# Mutating a nanobody against a Cetobacterium sulfurtransferase

The target was a rhodanese-related sulfurtransferase from Cetobacterium.

Target sequence, possibly a single domain: MIIEIGKEKALELLNNHQIMVIDARSAEEVEESETLTEDTINLTTEDKNHFDMMVNMLPKDVEYLIYSNNGISSLRLARTLEELGFERIYNLTDGIENFNVEMGS

Starting nanobody, numbered sequentially along the chain: QVQLVESGGGLVQAGGSLRLSCTASGRTSNIPLMAWFRQAPGKEREFLATVDLRKGFTYYMDSVKGRFTISRDKGKNTVYLQMDSLKPEDTAVYYCTAVDGYRPDYVYWGQGTQVTVSS

Structure prediction before any mutation:
């Protein structure tokens, strides 16, 4: 199940100590910028062997918050993970770019 | 870089127990996950168990659930795999892995430790 969410719902989920957070951006993008949390896990489909290994290491019956720069590649990843048995995925619709830019701050 | 060193392998009789340990050293400040894999002769590497180093989640491959327990030494980058009720089919080289939080698509591997279960 994939649920598209905005910033307010994402902040609520991040206060939940049980949510797993995935950054769907490329390794280069993650290296050059901030992640949503300190325990964010980067995951992309670019290297199949690494992707398959990471999918094996991750629980599928817990909740995930997945994001990218603007919500597009993270939605694509979320659909792939759902096909692989991940049960509950929240996609940050506007991505981290809109998330870190506070209105008026 | 991160180095992983496994220890605790050896020869044990069926029904016995072993405790493996794995210590991460080097740039360890951002390692979100550590896990155990194994590889028996002539087979592909097989995932066994994962622990989340911040939240403490654990999960297991069904084949080892209830027999194997992954745990972490809080405050150290050391994980353990307690293996109980060992069977000859558990004979393999056991590998520790760690996910790199700074190289997000990179996973570190140890050199492995041999576990041999005799009947």
């Amino acid at each position: 199940m994939i649920i598209e969410i905005g910033k307010e719902k994402a902040l609520e989920l991040l206060n939940n100590h049980q949510i797993m957070v995935i950054d769907a951006r490329s390794a280069e993008e993650v290296e050059e910028s901030e992640t949503l949390t300190e325990d964010t896990i980067n995951l992309t489909t670019e290297d199949k062997n690494h992707f398959d290994m990471m999918v094996n290491m991750l629980p599928k019956d817990v909740e995930y918050l997945i994001y990218s720069n603007n919500g597009i590649s993270s939605l694509r990843l979320a659909r792939t993970l759902e096909e692989l048995g991940f049960e509950r995925i929240y996609n940050l619709t506007d991505g981290i770019e809109n998330f870190n830019v506070e209105m008026g701050s | 870089q991160v180095q992983l060193v496994e220890s605790g392998g050896g020869l044990v009789q069926a029904g016995g127990s072993l405790r493996l340990s794995c210590t991460a050293s080097g740039r360890t400040s951002n390692i979100p996950l550590m896990a155990w894999f194994r590889q028996a002769p002539g087979k592909e590497r097989e995932f066994l168990a994962t622990v989340d180093l911040r939240k403490g989640f654990t999960y297991y491959m069904d084949s080892v659930k209830g027999r194997f327990t992954i745990s972490r030494d809080k405050g150290k980058n050391t994980v353990y795999l307690q293996m109980d009720s060992l069977k000859p089919e558990d004979t393999a080289v056991y590998y520790c892995t760690a996910v790199d939080g700074y190289r997000p698509d990179y996973v570190y591997w140890g050199q492995g430790t041999q576990v041999t279960v005799s009947s």

Nobody measured an affinity here; every structure and outcome is a prediction.

## 1. D52K and V107A

The first mutant combined D52K in CDR2 with V107A in CDR3. D52 had no stable partner, while V107 lay against the target's helical M53. The pair was predicted to be severely damaging, and the starting nanobody remained the template. The complex could not be modelled reliably, so there were no new contacts to explain the loss or assign it to either mutation.

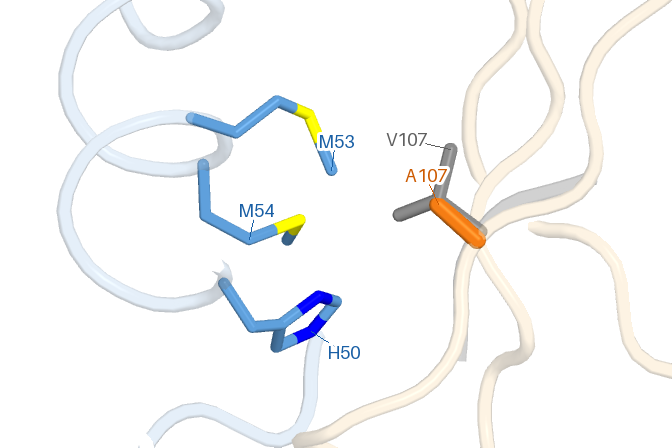
V107A beside target H50, M53 and M54, with the old side chain gray, the new one orange and target residues blue. In every panel, a dashed line is a polar contact in that particular model; the text goes by what most predictions agree on, which may be fewer bonds.

## 2. V99F and R103I

In CDR3, V99F enlarged a valine that touched target M54 and M57, and R103I replaced an arginine salt-bridged to target E31. Together they were expected to reduce affinity, and neither was kept. F99 reached target M53 as well, but I103 only grazed E31. The lost charge pair or crowding by the ring could have been responsible.

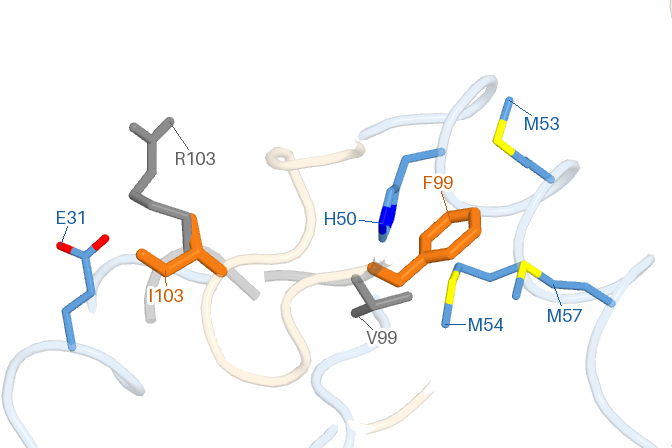
V99F and R103I with target E31, H50, M53, M54 and M57.

## 3. P32I, D52F and Y102P

Each CDR took one mutation: P32I, D52F and Y102P. P32 had rested on target I41, D52 had no regular contact, and Y102 had brushed target E31. This mutant was superior by the score and became the template.

I32 covered target D39 and I41, F52 settled against target M20, L58 and P59, and P102 lightly touched target V30, T35 and N42. Elsewhere in the binder, D105 engaged target N42 as P104 left it, and L33 came away from target I41. Putting an aromatic ring in place of a carboxylate beside a hydrophobic patch was a plausible source of the gain, although no mutation was tested alone.

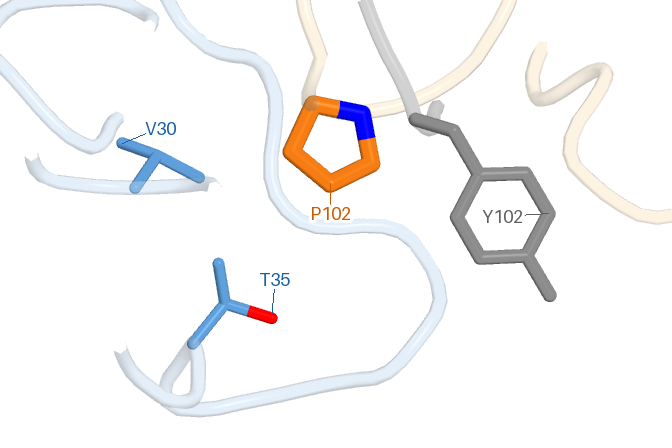
Y102P near target V30 and T35.

## 4. D105T

D105T changed a CDR3 aspartate that lay against target N42, hydrogen-bonded to that residue's backbone, and used its own backbone to bond to target H50. The mutation was expected to enhance affinity and was carried forward.

Of those contacts, T105 kept only the bond to N42. The binder's K55 recovered a hydrogen bond to the backbone of target I19, while its R103 gained contact with target V30 and a bond to the backbone of target S33. Threonine may have supplied the N42 bond at a lower desolvation cost than a charged group.

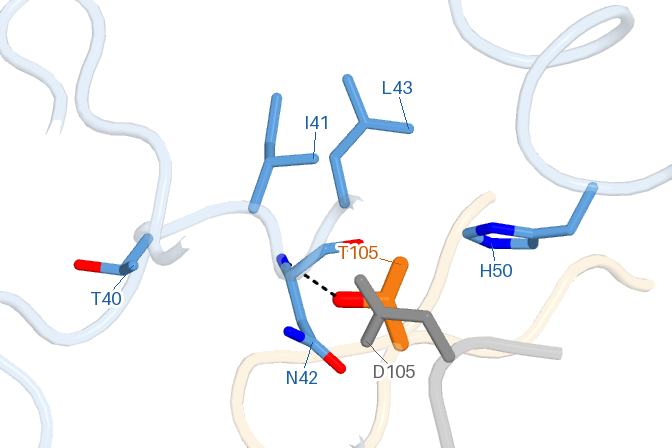
D105T among target T40, I41, N42, L43 and H50.

## 5. P102S

P102S replaced the CDR3 proline, which by then sat on target T35 and T40. It was predicted to be neutral, and the template stood. S102 made no lasting contact, and the neighbouring R103 let go of target V30 and S33, suggesting that these interactions contributed little.

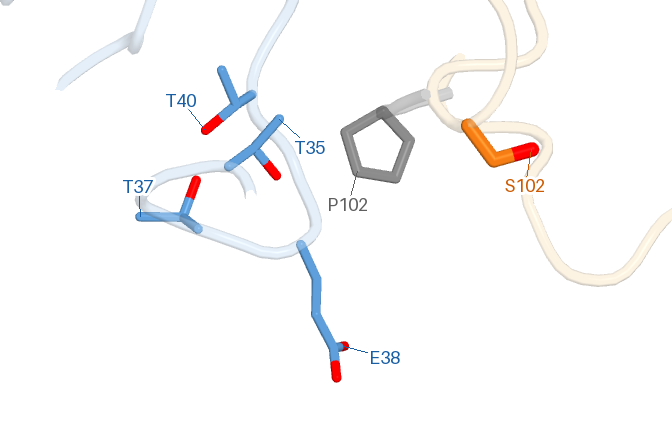
P102S with target T35, T37, E38 and T40.

## 6. V99I

V99I added one carbon to the CDR3 side chain facing target M54 and M57. The mutant was inferior by the score and was dropped. I99 touched the same methionines, but the binder's K55 lost its salt bridge to target D39. Taken with the mutant containing V99F, this suggested a snug site where extra bulk disturbed the nanobody's seating.

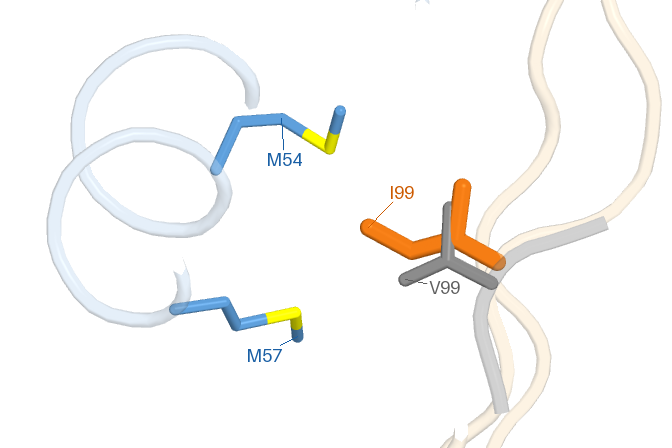
V99I against target M54 and M57.

## 7. R54S and K55S

R54S and K55S removed two positive charges from CDR2. R54 had paired with target E38 and leaned on D39; K55 had paired with target D39, touched M20 and bonded to the I19 backbone. A large reduction in affinity was expected, so the template was retained.

The serines still hydrogen-bonded to E38 and D39, respectively. However, the binder's F52 moved from target L58 and P59 to D39 and I41, and its A35 lost target M57. Short, neutral side chains probably held the loop less well against this acidic stretch.

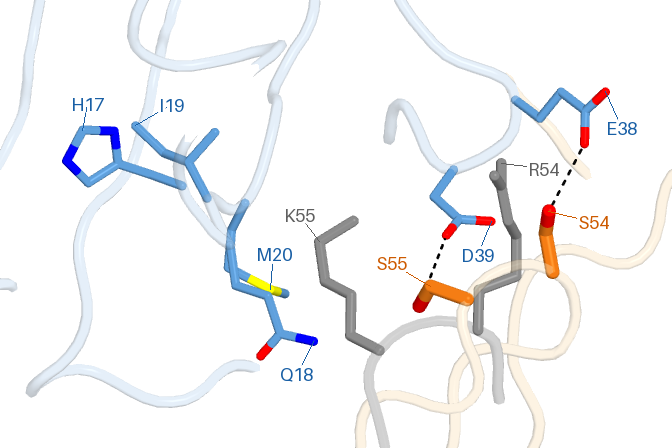
R54S and K55S facing target H17 through M20, E38 and D39.

## 8. G101H

G101H put a side chain on a CDR3 position with no consistent target contact. Predicted to be tolerated without benefit, it was not adopted. H101 hydrogen-bonded to target T35 and the backbones of T37 and E38, and lay against E38 and T40. Meanwhile, the binder's P102 lost target T40, and its R103 lost the bond to target S33. The cost of desolvating polar groups may have cancelled the new bonds.

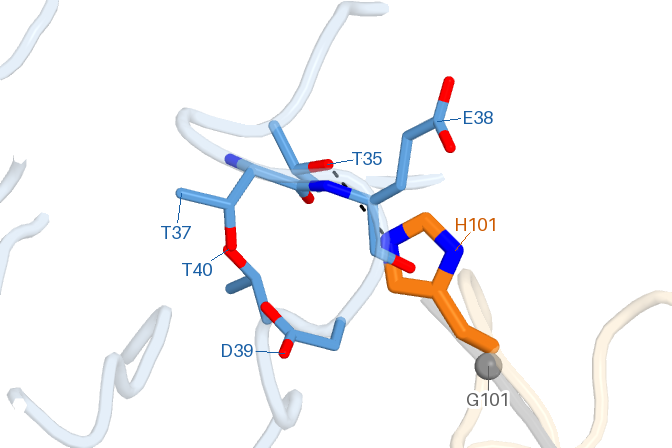
G101H alongside target T35 and T37 through T40.

## 9. A35L, F57L and Y106G

This mutant carried A35L in CDR1, F57L in CDR2 and Y106G in CDR3. A35 had touched target M57, F57 had covered target Q18 and M20, and Y106 had no steady partner. The combination was predicted to be strongly deleterious and was discarded.

The nanobody shifted on the target, with L35 still on target M57, L57 on target H17 and G106 skimming target M53. The binder's F47 and T50 both lost target M57. The larger residue at 35 might have wedged the surfaces apart, but its effect could not be separated from the others.

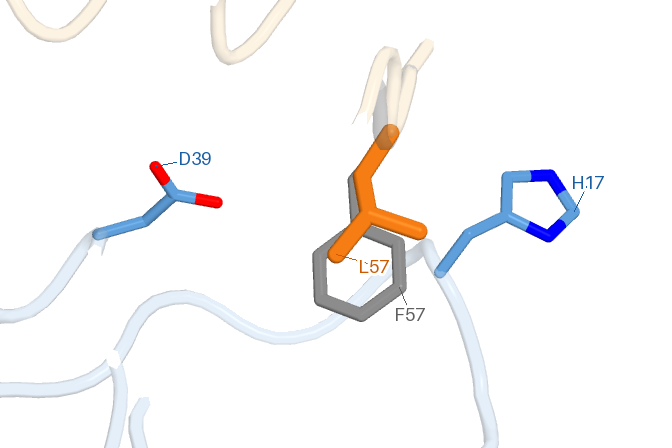
F57L near target H17 and D39, with the old binder superposed on the new pose.

## 10. T50Y and R103H

T50Y altered the CDR2 threonine bonded to the backbone of target M57. R103H replaced the CDR3 arginine that touched target V30 and E34 and bonded to the S33 backbone. By the score the mutant was far inferior, leaving the template in place.

Y50 lay on target P59 without the hydrogen bond, and H103 touched target V30 and E31. The binder's A35 and F47 lost target M57, and its F52 lost target L58. Tyrosine was perhaps too large for this close approach, though losing the arginine could also have mattered.

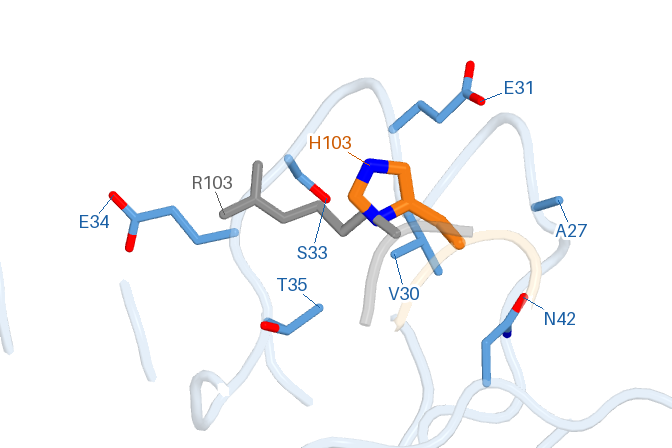
R103H with target residues including V30, E31, S33 and E34.

## 11. R54K and P102F

R54K changed the CDR2 residue contacting target E38 and D39, and P102F changed the CDR3 proline on target T35 and T40. Affinity was expected to stay about the same, and neither was kept. K54 preserved the E38 salt bridge, so either positive side chain apparently served. F102 only grazed target V30 and E31, and the binder's R103 and T105 lost their bonds to the target backbone at no evident net cost.

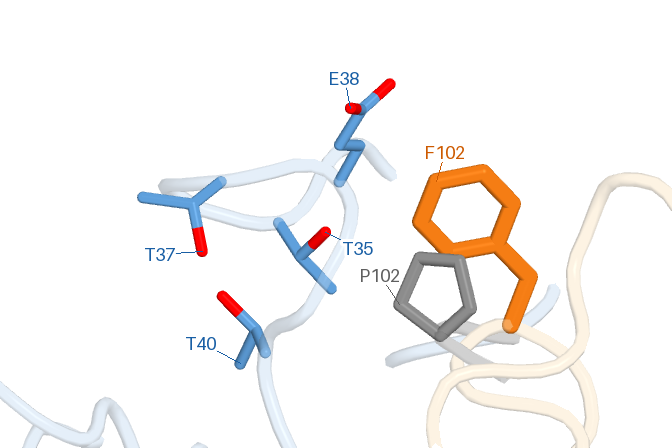
P102F beside target T35, T37, E38 and T40.

## 12. K55S and G101K

Here K55S in CDR2 came with G101K in CDR3. K55 had engaged target I19, M20 and D39, whereas G101 had no regular partner. The pair was predicted to be highly damaging and was set aside.

S55 scarcely reached target D39, and K101 scarcely reached target E38. The binder's I32, A35 and F52 lost target I41, M57 and L58, respectively. The last two losses echoed mutant 7, casting suspicion on serine at 55, though it was never tested alone.

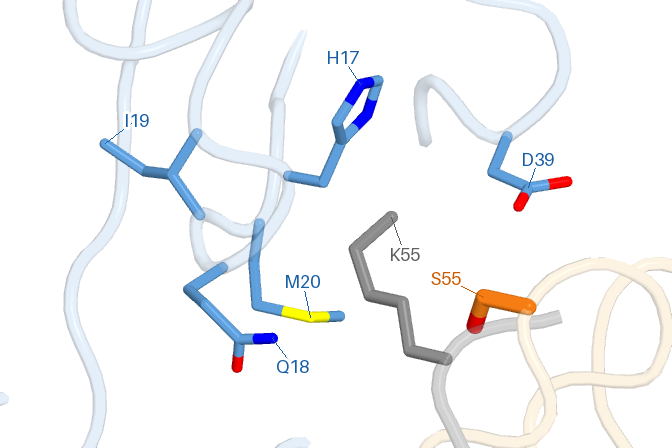
K55S with target H17, Q18, I19, M20 and D39.

## 13. F57L and V107I

F57L trimmed the CDR2 residue covering target Q18 and M20, and V107I extended the CDR3 residue on target M53. This pair was predicted to be advantageous and became the template.

L57 only brushed target M20 and P59, but I107 spread across target H50, M53, M54 and M57, and the binder's framework F37 regained target M53. Fuller hydrophobic packing along the helix seemed the likeliest explanation, although V107I was not isolated.

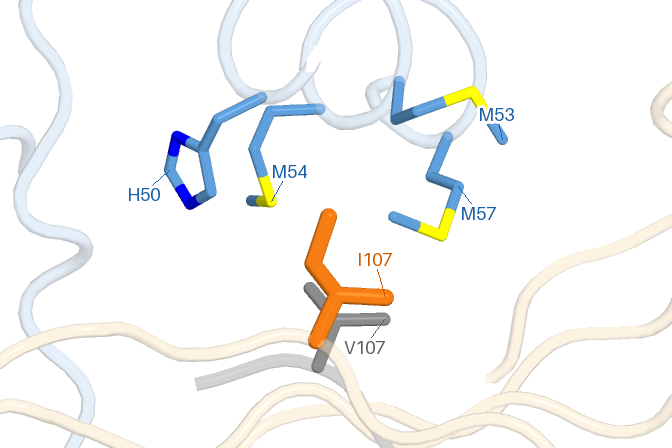
V107I against target H50, M53, M54 and M57.

## 14. N30G

N30G removed a CDR1 side chain that had no stable contact with the target. It was predicted to be neutral, and the template kept N30. Glycine made no contact either, as suited a position outside the interface.

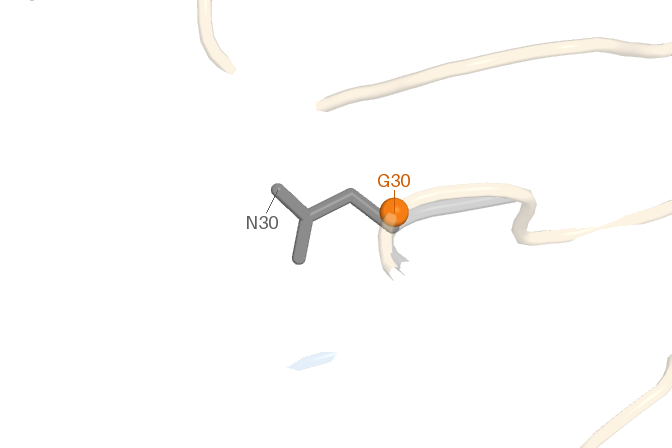
N30G, with no target residue near enough to draw.

## 15. K55N and D100R

K55N replaced the CDR2 lysine that touched target Q18 and M20, bonded to I19 and paired with D39. D100R reversed a CDR3 charge that had no steady partner. The mutant was about level with the template by the score and was not adopted.

N55 merely grazed target H17, R100 found no partner, and the binder's F37 lost target M53. The contacts did not explain this tolerance, but the lysine was apparently dispensable in this setting.

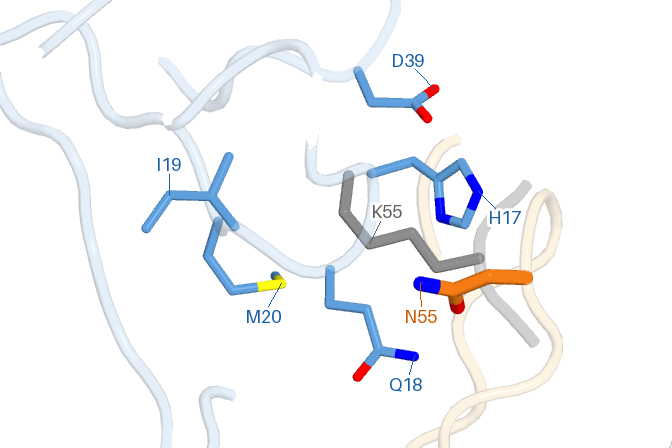
K55N near target H17 through M20 and D39.

## 16. L57Y

L57Y put an aromatic ring back in CDR2, where leucine lightly touched target M20 and P59. Little change in affinity was expected, and L57 stayed. Y57 lay against target M20, P59 and V62, so extra packing here seemed to add little.

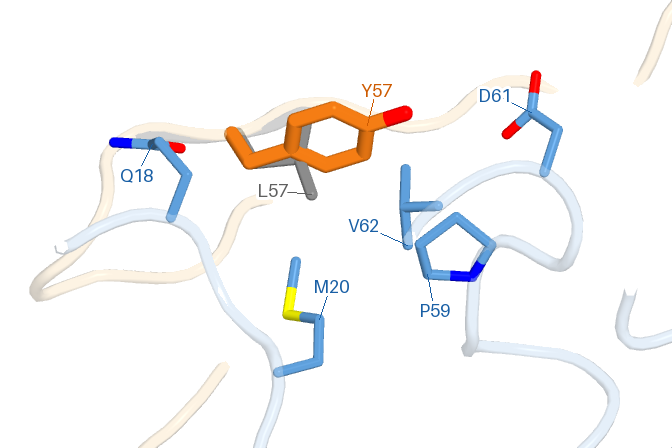
L57Y among target Q18, M20, P59, D61 and V62.

## The final design and what the predictions favored

Mutant 13 was the overall best, far superior to the start by the score. It carried P32I, D52F, F57L, Y102P, D105T and V107I.

Final sequence: QVQLVESGGGLVQAGGSLRLSCTASGRTSNIILMAWFRQAPGKEREFLATVFLRKGLTYYMDSVKGRFTISRDKGKNTVYLQMDSLKPEDTAVYYCTAVDGPRPTYIYWGQGTQVTVSS

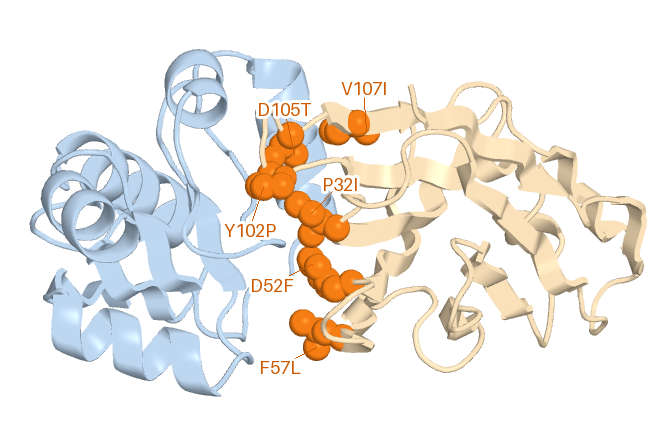
The final complex, with the target pale blue, the binder pale orange and side chains that differ from the start as orange spheres.

The predictions favored a close hydrophobic fit over the target's M53, M54 and M57, supplied by the binder's A35, F37, F47, V99, I107 and W109, with its T50 bonded to the target backbone. Size appeared to matter: isoleucine at 107 accompanied a gain, but at 99 it was deleterious. Bulky residues at 35 and 50 appeared only in much poorer combinations.

The favored designs also placed an aromatic F52 on target M20, L58 and P59, an aliphatic I32 on target I41, and a neutral hydrogen-bonding T105 at target N42. Arginine or lysine at binder position 54 suited target E38. Both mutants with serine at 55 fared badly, although one with asparagine was tolerated, and both that replaced the binder's R103 were inferior.

Extra contacts from binder positions 57 and 101 brought no predicted benefit. Overall, the predictions favored filling the hydrophobic patches without crowding the methionine-rich helix, while keeping some positive charge opposite the target's E38 and D39.